# A nanobody against an actinomycete carrier domain-containing protein

Target, a carrier domain-containing protein from Actinomycetes: MSDTATIDPVLREQVVETICDLLPRVLKREVAGASESTTLMDDLGMSSTTGLELVLELEDRLEREISVEDLGRDNFETVGTLADYVAGNLLPEDE

Starting nanobody: QVQLVESGGGLVQAGGSLRLSCAASGSLHGINSMGWYRQAPGKQRELVAAIGAFFDIKYADSVKGRFTISRDNAKNTVYLQMNSLKPGDTAVYYCNLELLSRGSSSQYWGQGTQVTVSS

Folding the sequences together gives this model.
Amino acid sequence: MSDTATIDPVLREQVVETICDLLPRVLKREVAGASESTTLMDDLGMSSTTGLELVLELEDRLEREISVEDLGRDNFETVGTLADYVAGNLLPEDE
Amino acid sequence: QVQLVESGGGLVQAGGSLRLSCAASGSLHGINSMGWYRQAPGKQRELVAAIGAFFDIKYADSVKGRFTISRDNAKNTVYLQMNSLKPGDTAVYYCNLELLSRGSSSQYWGQGTQVTVSS
């Protein structure tokens, strides 16, 4: 586990914004005022299936694969915790 | 592209135990669910137990407290521990894997393994 490595703050902010943009599409409803502190499961009722759909949509928007091996419930606590995971777990594009 | 290898079925007396295993291999990006369904002759295939992408677990009511599903992520293998088996558990048990991709999903099924519980 190397999620303590320095995360690029510009990339992290891009991921936060992208998550917030995607939430209405993935949840199929309006999502008002989403921010990095928004709790995904508690505030938005996100299921594991919907959470995986969000990650797959993120891959498309970022044009990068995201490792899902260590992705778990704790990573979906808030928009911010998911963004930390995503920014730290992009796969190389030479595959 | 996805292969499922099942093991662990067999004949057992009522009250006994069996453990099923299902190892997945191939292109596994986007696993939404792994688990087991069962089908007895003349009946519809029914969910027994499944474990989801974030390890949320479902059981059929008829097996709660007797069966335990678990998953080894490093091996992409799911296990079903079946205790206190009853003749009504007799069925072919099928491993199931669901993959999500953008805008679609795919399901994969094992060949099935027979579990027979004699009274």

The site spans a helical face of the target and its neighboring loops. At the start, the binder's CDR1 meets target Thr49, Leu52, Glu59 and Val68; CDR2 meets Ser48, Gly51, Leu71 and Phe76; and CDR3 meets Leu52, Leu56 and Asp60. Numbering is sequential along each chain and follows no antibody scheme.

All structures and binding effects described here are predicted, not measured. Each candidate is made from, and compared with, the working design, the best one up to that point. Substitutions are always in the binder.

## The helical face and its acidic edge

The binder with methionine in place of Leu100 is predicted to match the working design. Leucine touches only target Leu52, while the longer methionine also reaches Thr49, Glu53 and Leu56. The wider contact brings no clear benefit, and leucine stays.

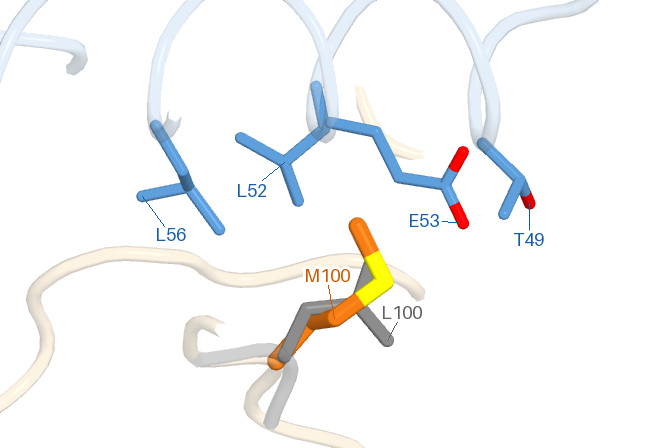
Methionine in place of Leu100, with the old side chain gray, the new one orange, and target Thr49, Leu52, Glu53 and Leu56 blue. Throughout, dashed lines are the polar contacts of just the one model drawn; the discussion ignores those that don't recur across predictions.

Lysine in place of His29 seems to do nothing for predicted binding. Histidine hydrogen-bonds to target Glu59 and rests against it and Val68. Lysine instead forms a salt bridge with Glu59 and a hydrogen bond to the Ile66 backbone. The exchange appears even, and histidine is retained.

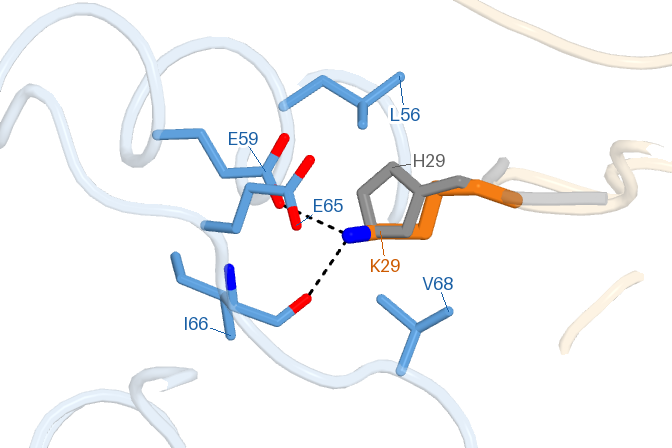
Lysine in place of His29, near target Glu59, Glu65, Ile66 and Val68.

## CDR2 and the surface around target Ser48

With serine in place of Asn32 and tyrosines in place of Phe55 and Asp56, the interface is expected to become far weaker. Asn32 hydrogen-bonds to target Thr49 and Asp56 to Ser48, while Phe55 has no consistent partner. The candidate cannot be placed reliably on the target. Losing those hydrogen bonds is a plausible cause, but no single substitution can be blamed.

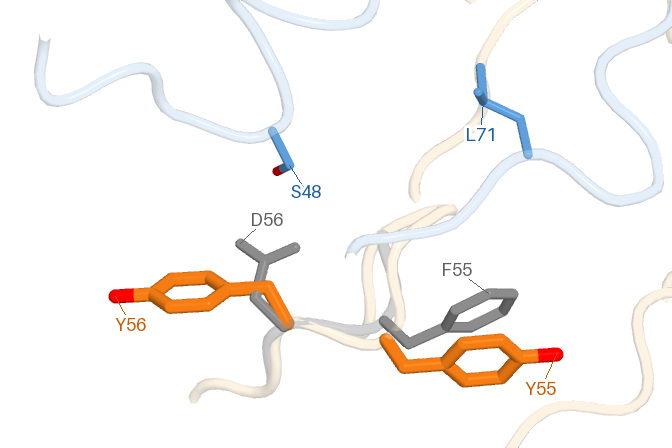
Tyrosines in place of Phe55 and Asp56, laid onto the earlier pose near target Ser48 and Leu71.

Isoleucine in place of Ala53: predicted binding deteriorates. Alanine grazes target Ser48 and Leu52, and isoleucine adds only a glancing contact with Leu71. These contacts do not explain the loss.

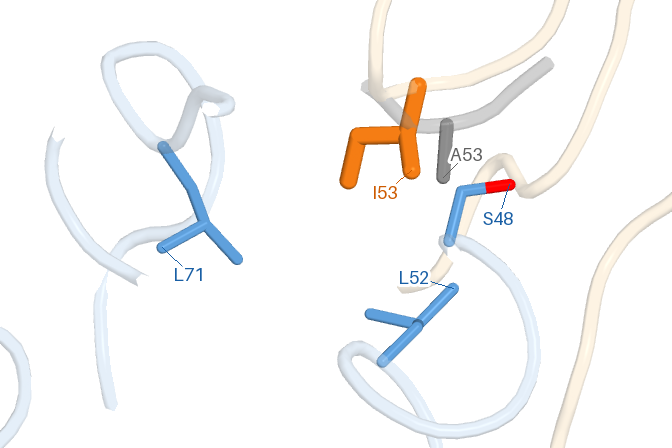
Isoleucine in place of Ala53, beside target Ser48, Leu52 and Leu71.

For the candidate with tyrosine in place of Phe54, serine in place of Asp56 and aspartate in place of Leu100, modelled binding deteriorates sharply. In the working design, Phe54 lies against target Ser48, Gly51, Leu71 and Phe76, Asp56 bonds to Ser48, and Leu100 covers Leu52. No dependable pose emerges for the candidate. Bringing a hydroxyl and a charge to largely nonpolar surfaces may be costly, though the effects cannot be separated.

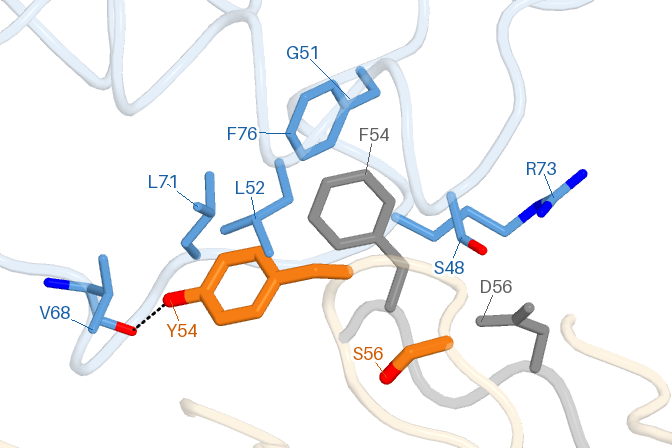
Tyrosine in place of Phe54 and serine in place of Asp56, near target Ser48, Gly51, Leu71 and Phe76.

The binder with aspartate in place of Lys58 is expected to bind about as well as the working design. Neither residue keeps contact with the target, which probably explains why reversing the charge matters so little. Lysine stays.

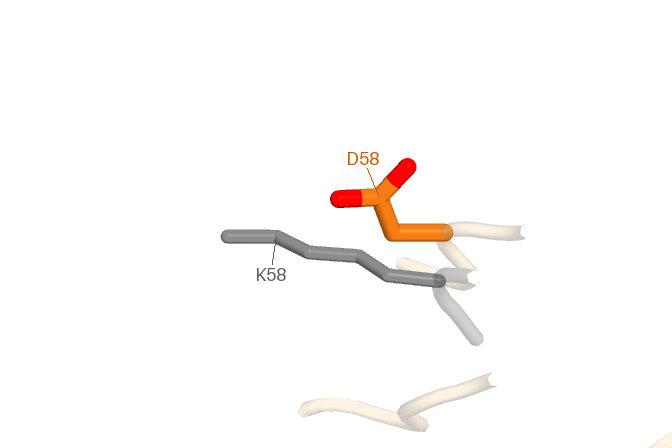
Aspartate in place of Lys58, with no target residue close enough to be drawn.

## The helix from target Leu52 to Asp60

Valine in place of Asp56, proline in place of Ser101 and asparagine in place of Arg102 together seem to hurt predicted binding severely. Ser101 only brushes target Leu56, but Arg102 lies along Leu56 and forms a salt bridge with Asp60, and the binder's Asp56 bonds to Ser48. The candidate's placement is uncertain. Lost contacts or a proline-constrained CDR3 could each contribute.

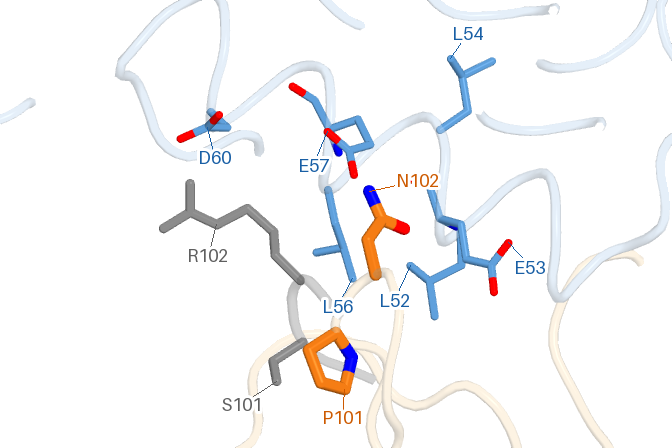
Proline in place of Ser101 and asparagine in place of Arg102, laid onto the earlier pose near target Leu56, Glu57 and Asp60.

With threonine in place of Gly30, the modelled interface becomes weaker. Threonine turns a faint contact with target Leu52 into real packing, while the binder's Asp56 gains a bond to the Ser48 backbone and Leu100 reaches Leu56. However, His29 no longer rests against target Glu59 and Val68, and Arg102 leaves Leu56. A side chain here appears to unsettle other contacts.

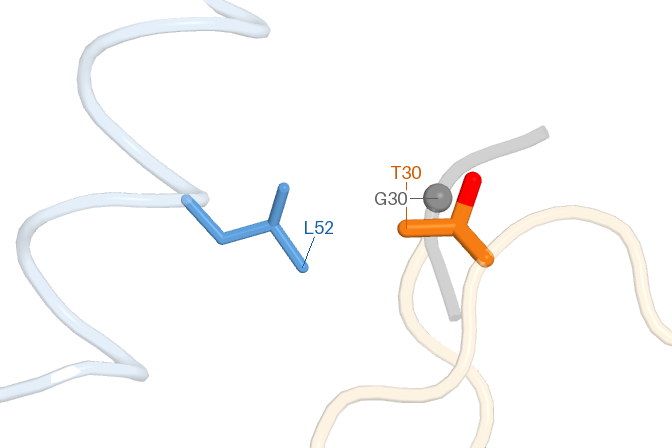
Threonine in place of Gly30, against target Leu52.

Phenylalanine in place of Leu100: computed binding deteriorates. The ring extends contact from target Leu52 to Thr49, Glu53 and Leu56, just as methionine does, but Arg102 loses its packing against Leu56. A rigid ring may crowd a space that a flexible chain can share.

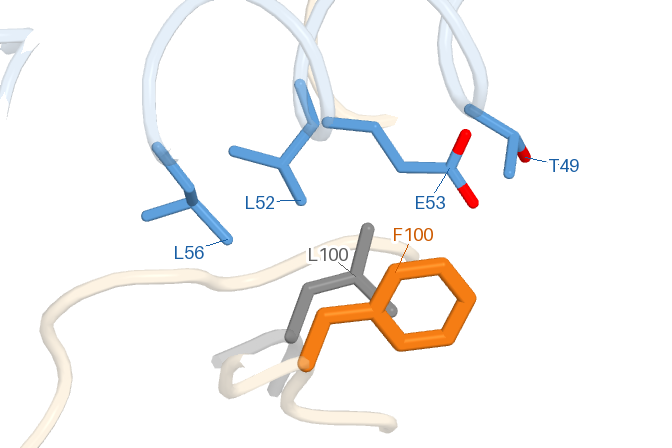
Phenylalanine in place of Leu100, against target Thr49, Leu52, Glu53 and Leu56.

For the candidate with leucine in place of Arg102, predicted binding improves. The salt bridge with target Asp60 disappears, but leucine still lies against Leu56 and Asp60 and adds Glu57. An exposed ion pair often yields little in water, so nonpolar cover of this helix may be worth more. This becomes the working design.

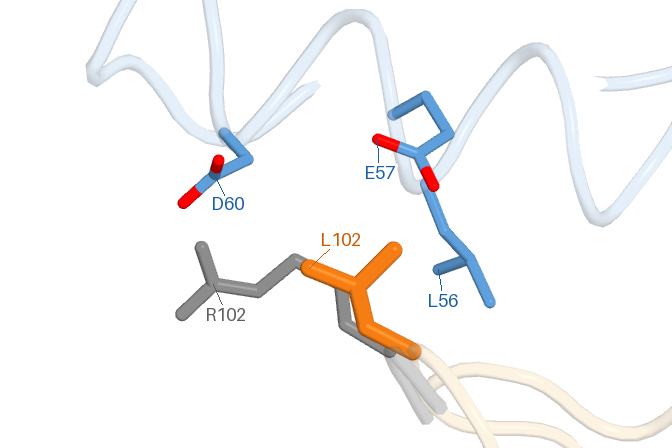
Leucine in place of Arg102, against target Leu56, Glu57 and Asp60.

## The CDR1 and CDR2 flanks

The binder with tyrosine in place of Gly52 is predicted to outbind the working design. Glycine has no lasting contact, and tyrosine only skims target Ser48 and Thr49. The larger change is next door: the backbones of Phe55 and Asp56 now hydrogen-bond to Ser48, and Asp56 also bonds to the Ser48 backbone. Tyrosine may act indirectly, by settling CDR2 into a better shape. It is carried forward.

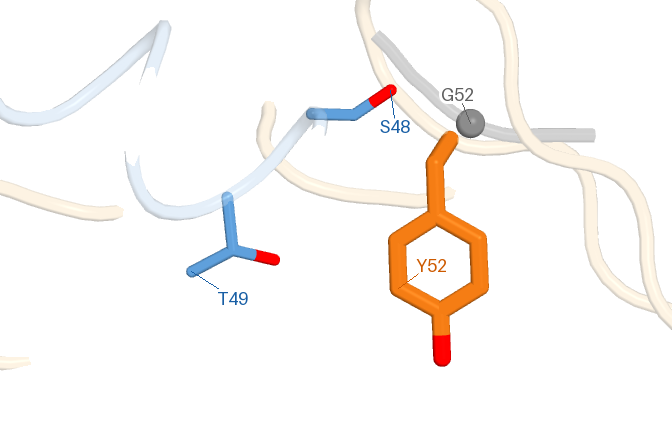
Tyrosine in place of Gly52, beside target Ser48 and Thr49.

Lysine in place of His29, isoleucine in place of Ala53 and methionine in place of Leu100 together seem to help predicted binding. Position 29 trades a hydrogen bond with target Glu59 for a salt bridge with Glu65. Position 53 extends its light contact from Ser48 to Leu52 and Val68, and methionine spreads from Leu52 to Thr49, Glu53 and Leu56. Singly, in the starting design, these substitutions are neutral or, for isoleucine, unfavorable. The gain may depend on their combination or on the altered background, and all three join the working design.

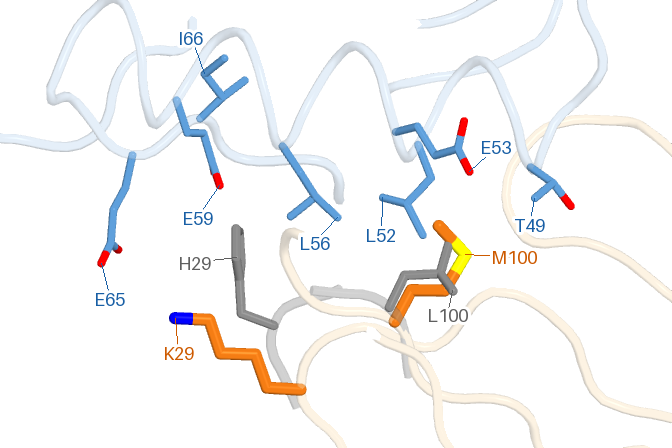
Lysine in place of His29 and methionine in place of Leu100, near target Thr49, Leu52, Leu56, Glu59 and Glu65.

With leucine in place of Gly30, the interface is predicted to become much weaker. Where glycine skims target Leu52, leucine presses against Leu56 and Val68. Lys29 gains a salt bridge with Glu59 and Phe54 reaches Gly72, but packing is lost between Asn32 and target Thr49, Tyr52 and Ser48, and Phe54 and Gly51. As with threonine, added bulk seems to displace contacts that matter more.

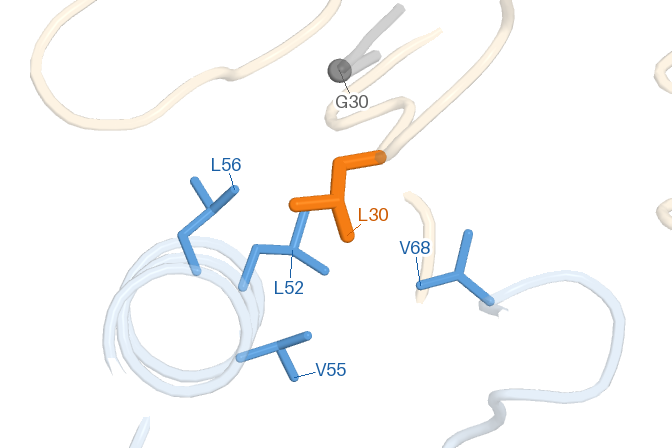
Leucine in place of Gly30, near target Leu52, Val55, Leu56 and Val68.

## The patch around target Leu71 and Phe76

Leucines in place of Asn32 and Tyr52, with tyrosine in place of Phe55: predicted binding falls steeply. In the working design, Asn32 bonds to target Thr49, Tyr52 rests on Ser48, and Phe55 now lies against Met41, Ser47, Ser48, Arg73 and Phe76. The candidate has no trustworthy pose. Leucine cannot supply asparagine's side-chain hydrogen bond, but any of the substitutions could be responsible.

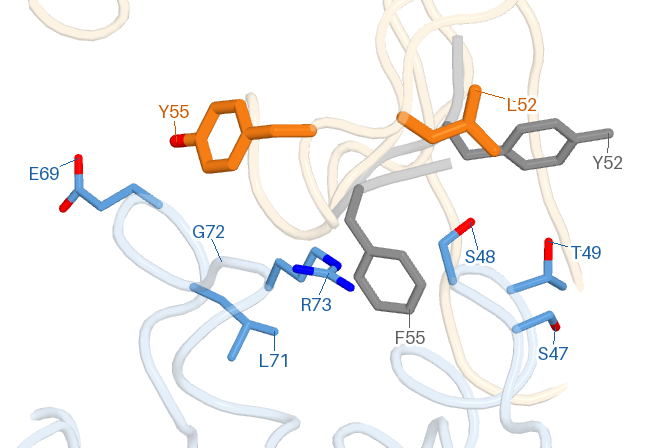
Leucine in place of Tyr52 and tyrosine in place of Phe55, near target Ser47, Ser48, Thr49 and Arg73.

For the candidate with threonine in place of Phe54, histidine in place of Phe55 and glutamine in place of Asp56, computed binding deteriorates greatly. Both original rings meet target Phe76, and Asp56 is closely hydrogen-bonded to Ser48. No convincing complex forms in the prediction, possibly because the nonpolar cover and the hydrogen-bond geometry change at once.

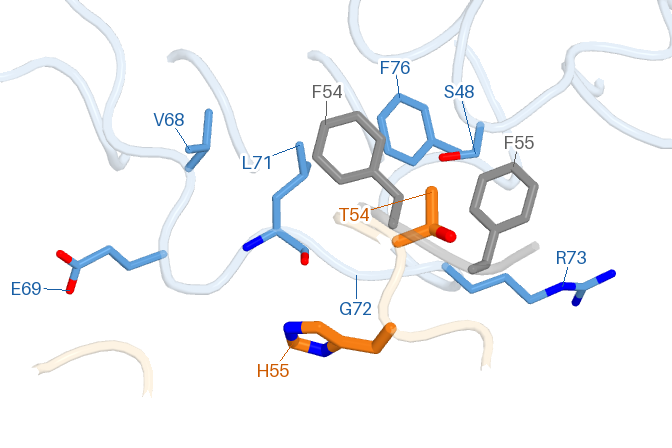
Threonine in place of Phe54 and histidine in place of Phe55, near target Ser48, Leu71, Arg73 and Phe76.

The binder with histidine in place of Phe54 is predicted to underperform the working design by a wide margin. Phenylalanine contacts target Ser48, Gly51, Leu52, Val68, Leu71 and Phe76, whereas the histidine candidate finds no reliable placement. This lone substitution suggests that a smaller, polar ring cannot serve the hydrophobic patch, in keeping with the candidates that carry tyrosine or threonine here.

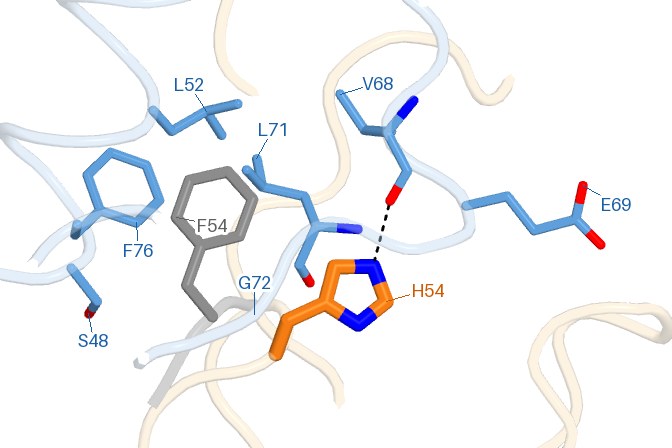
Histidine in place of Phe54, near target Leu52, Val68, Leu71 and Phe76.

## The complete interface

The best design carries Lys29, Tyr52, Ile53, Met100 and Leu102. It is predicted to bind far better than the starting nanobody, with a confidently modelled interface.

Final nanobody: QVQLVESGGGLVQAGGSLRLSCAASGSLKGINSMGWYRQAPGKQRELVAAIYIFFDIKYADSVKGRFTISRDNAKNTVYLQMNSLKPGDTAVYYCNLELMSLGSSSQYWGQGTQVTVSS

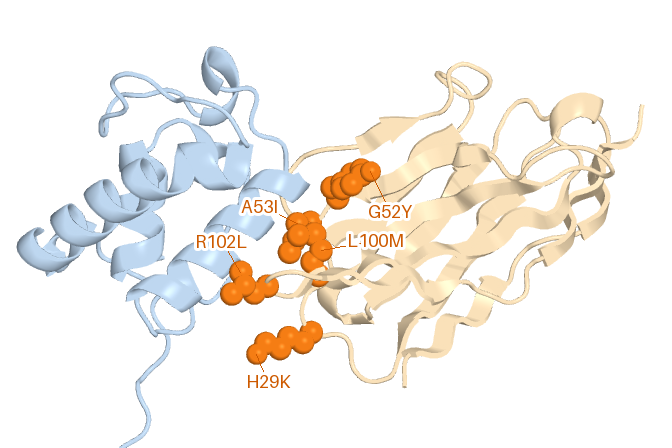
The final complex, with the target pale blue, the binder pale orange and the side chains that differ from the start as orange spheres.

## What the target asks of a binder

The predictions favor a CDR2 that presents phenylalanine at position 54 to target Leu52, Val68, Leu71 and Phe76, with Tyr52 apparently supporting the loop's hydrogen bonds to Ser48. Phe55 beside target Met41 and Phe76, Asp56 at Ser48 and Asn32 at Thr49 also look worth keeping, although they are varied only in groups.

Along the target's helix, the predictions favor aliphatic side chains: leucine or methionine at binder position 100, and leucine over arginine at 102 despite the nearby acids. Position 29 accepts histidine or lysine facing the glutamates, while isoleucine at 53 appears in an improved design only alongside other substitutions.

They disfavor bulk in place of Gly30, phenylalanine at 100 and polar groups at 54. Added contacts are not in themselves a predicted gain, especially when they cost existing ones.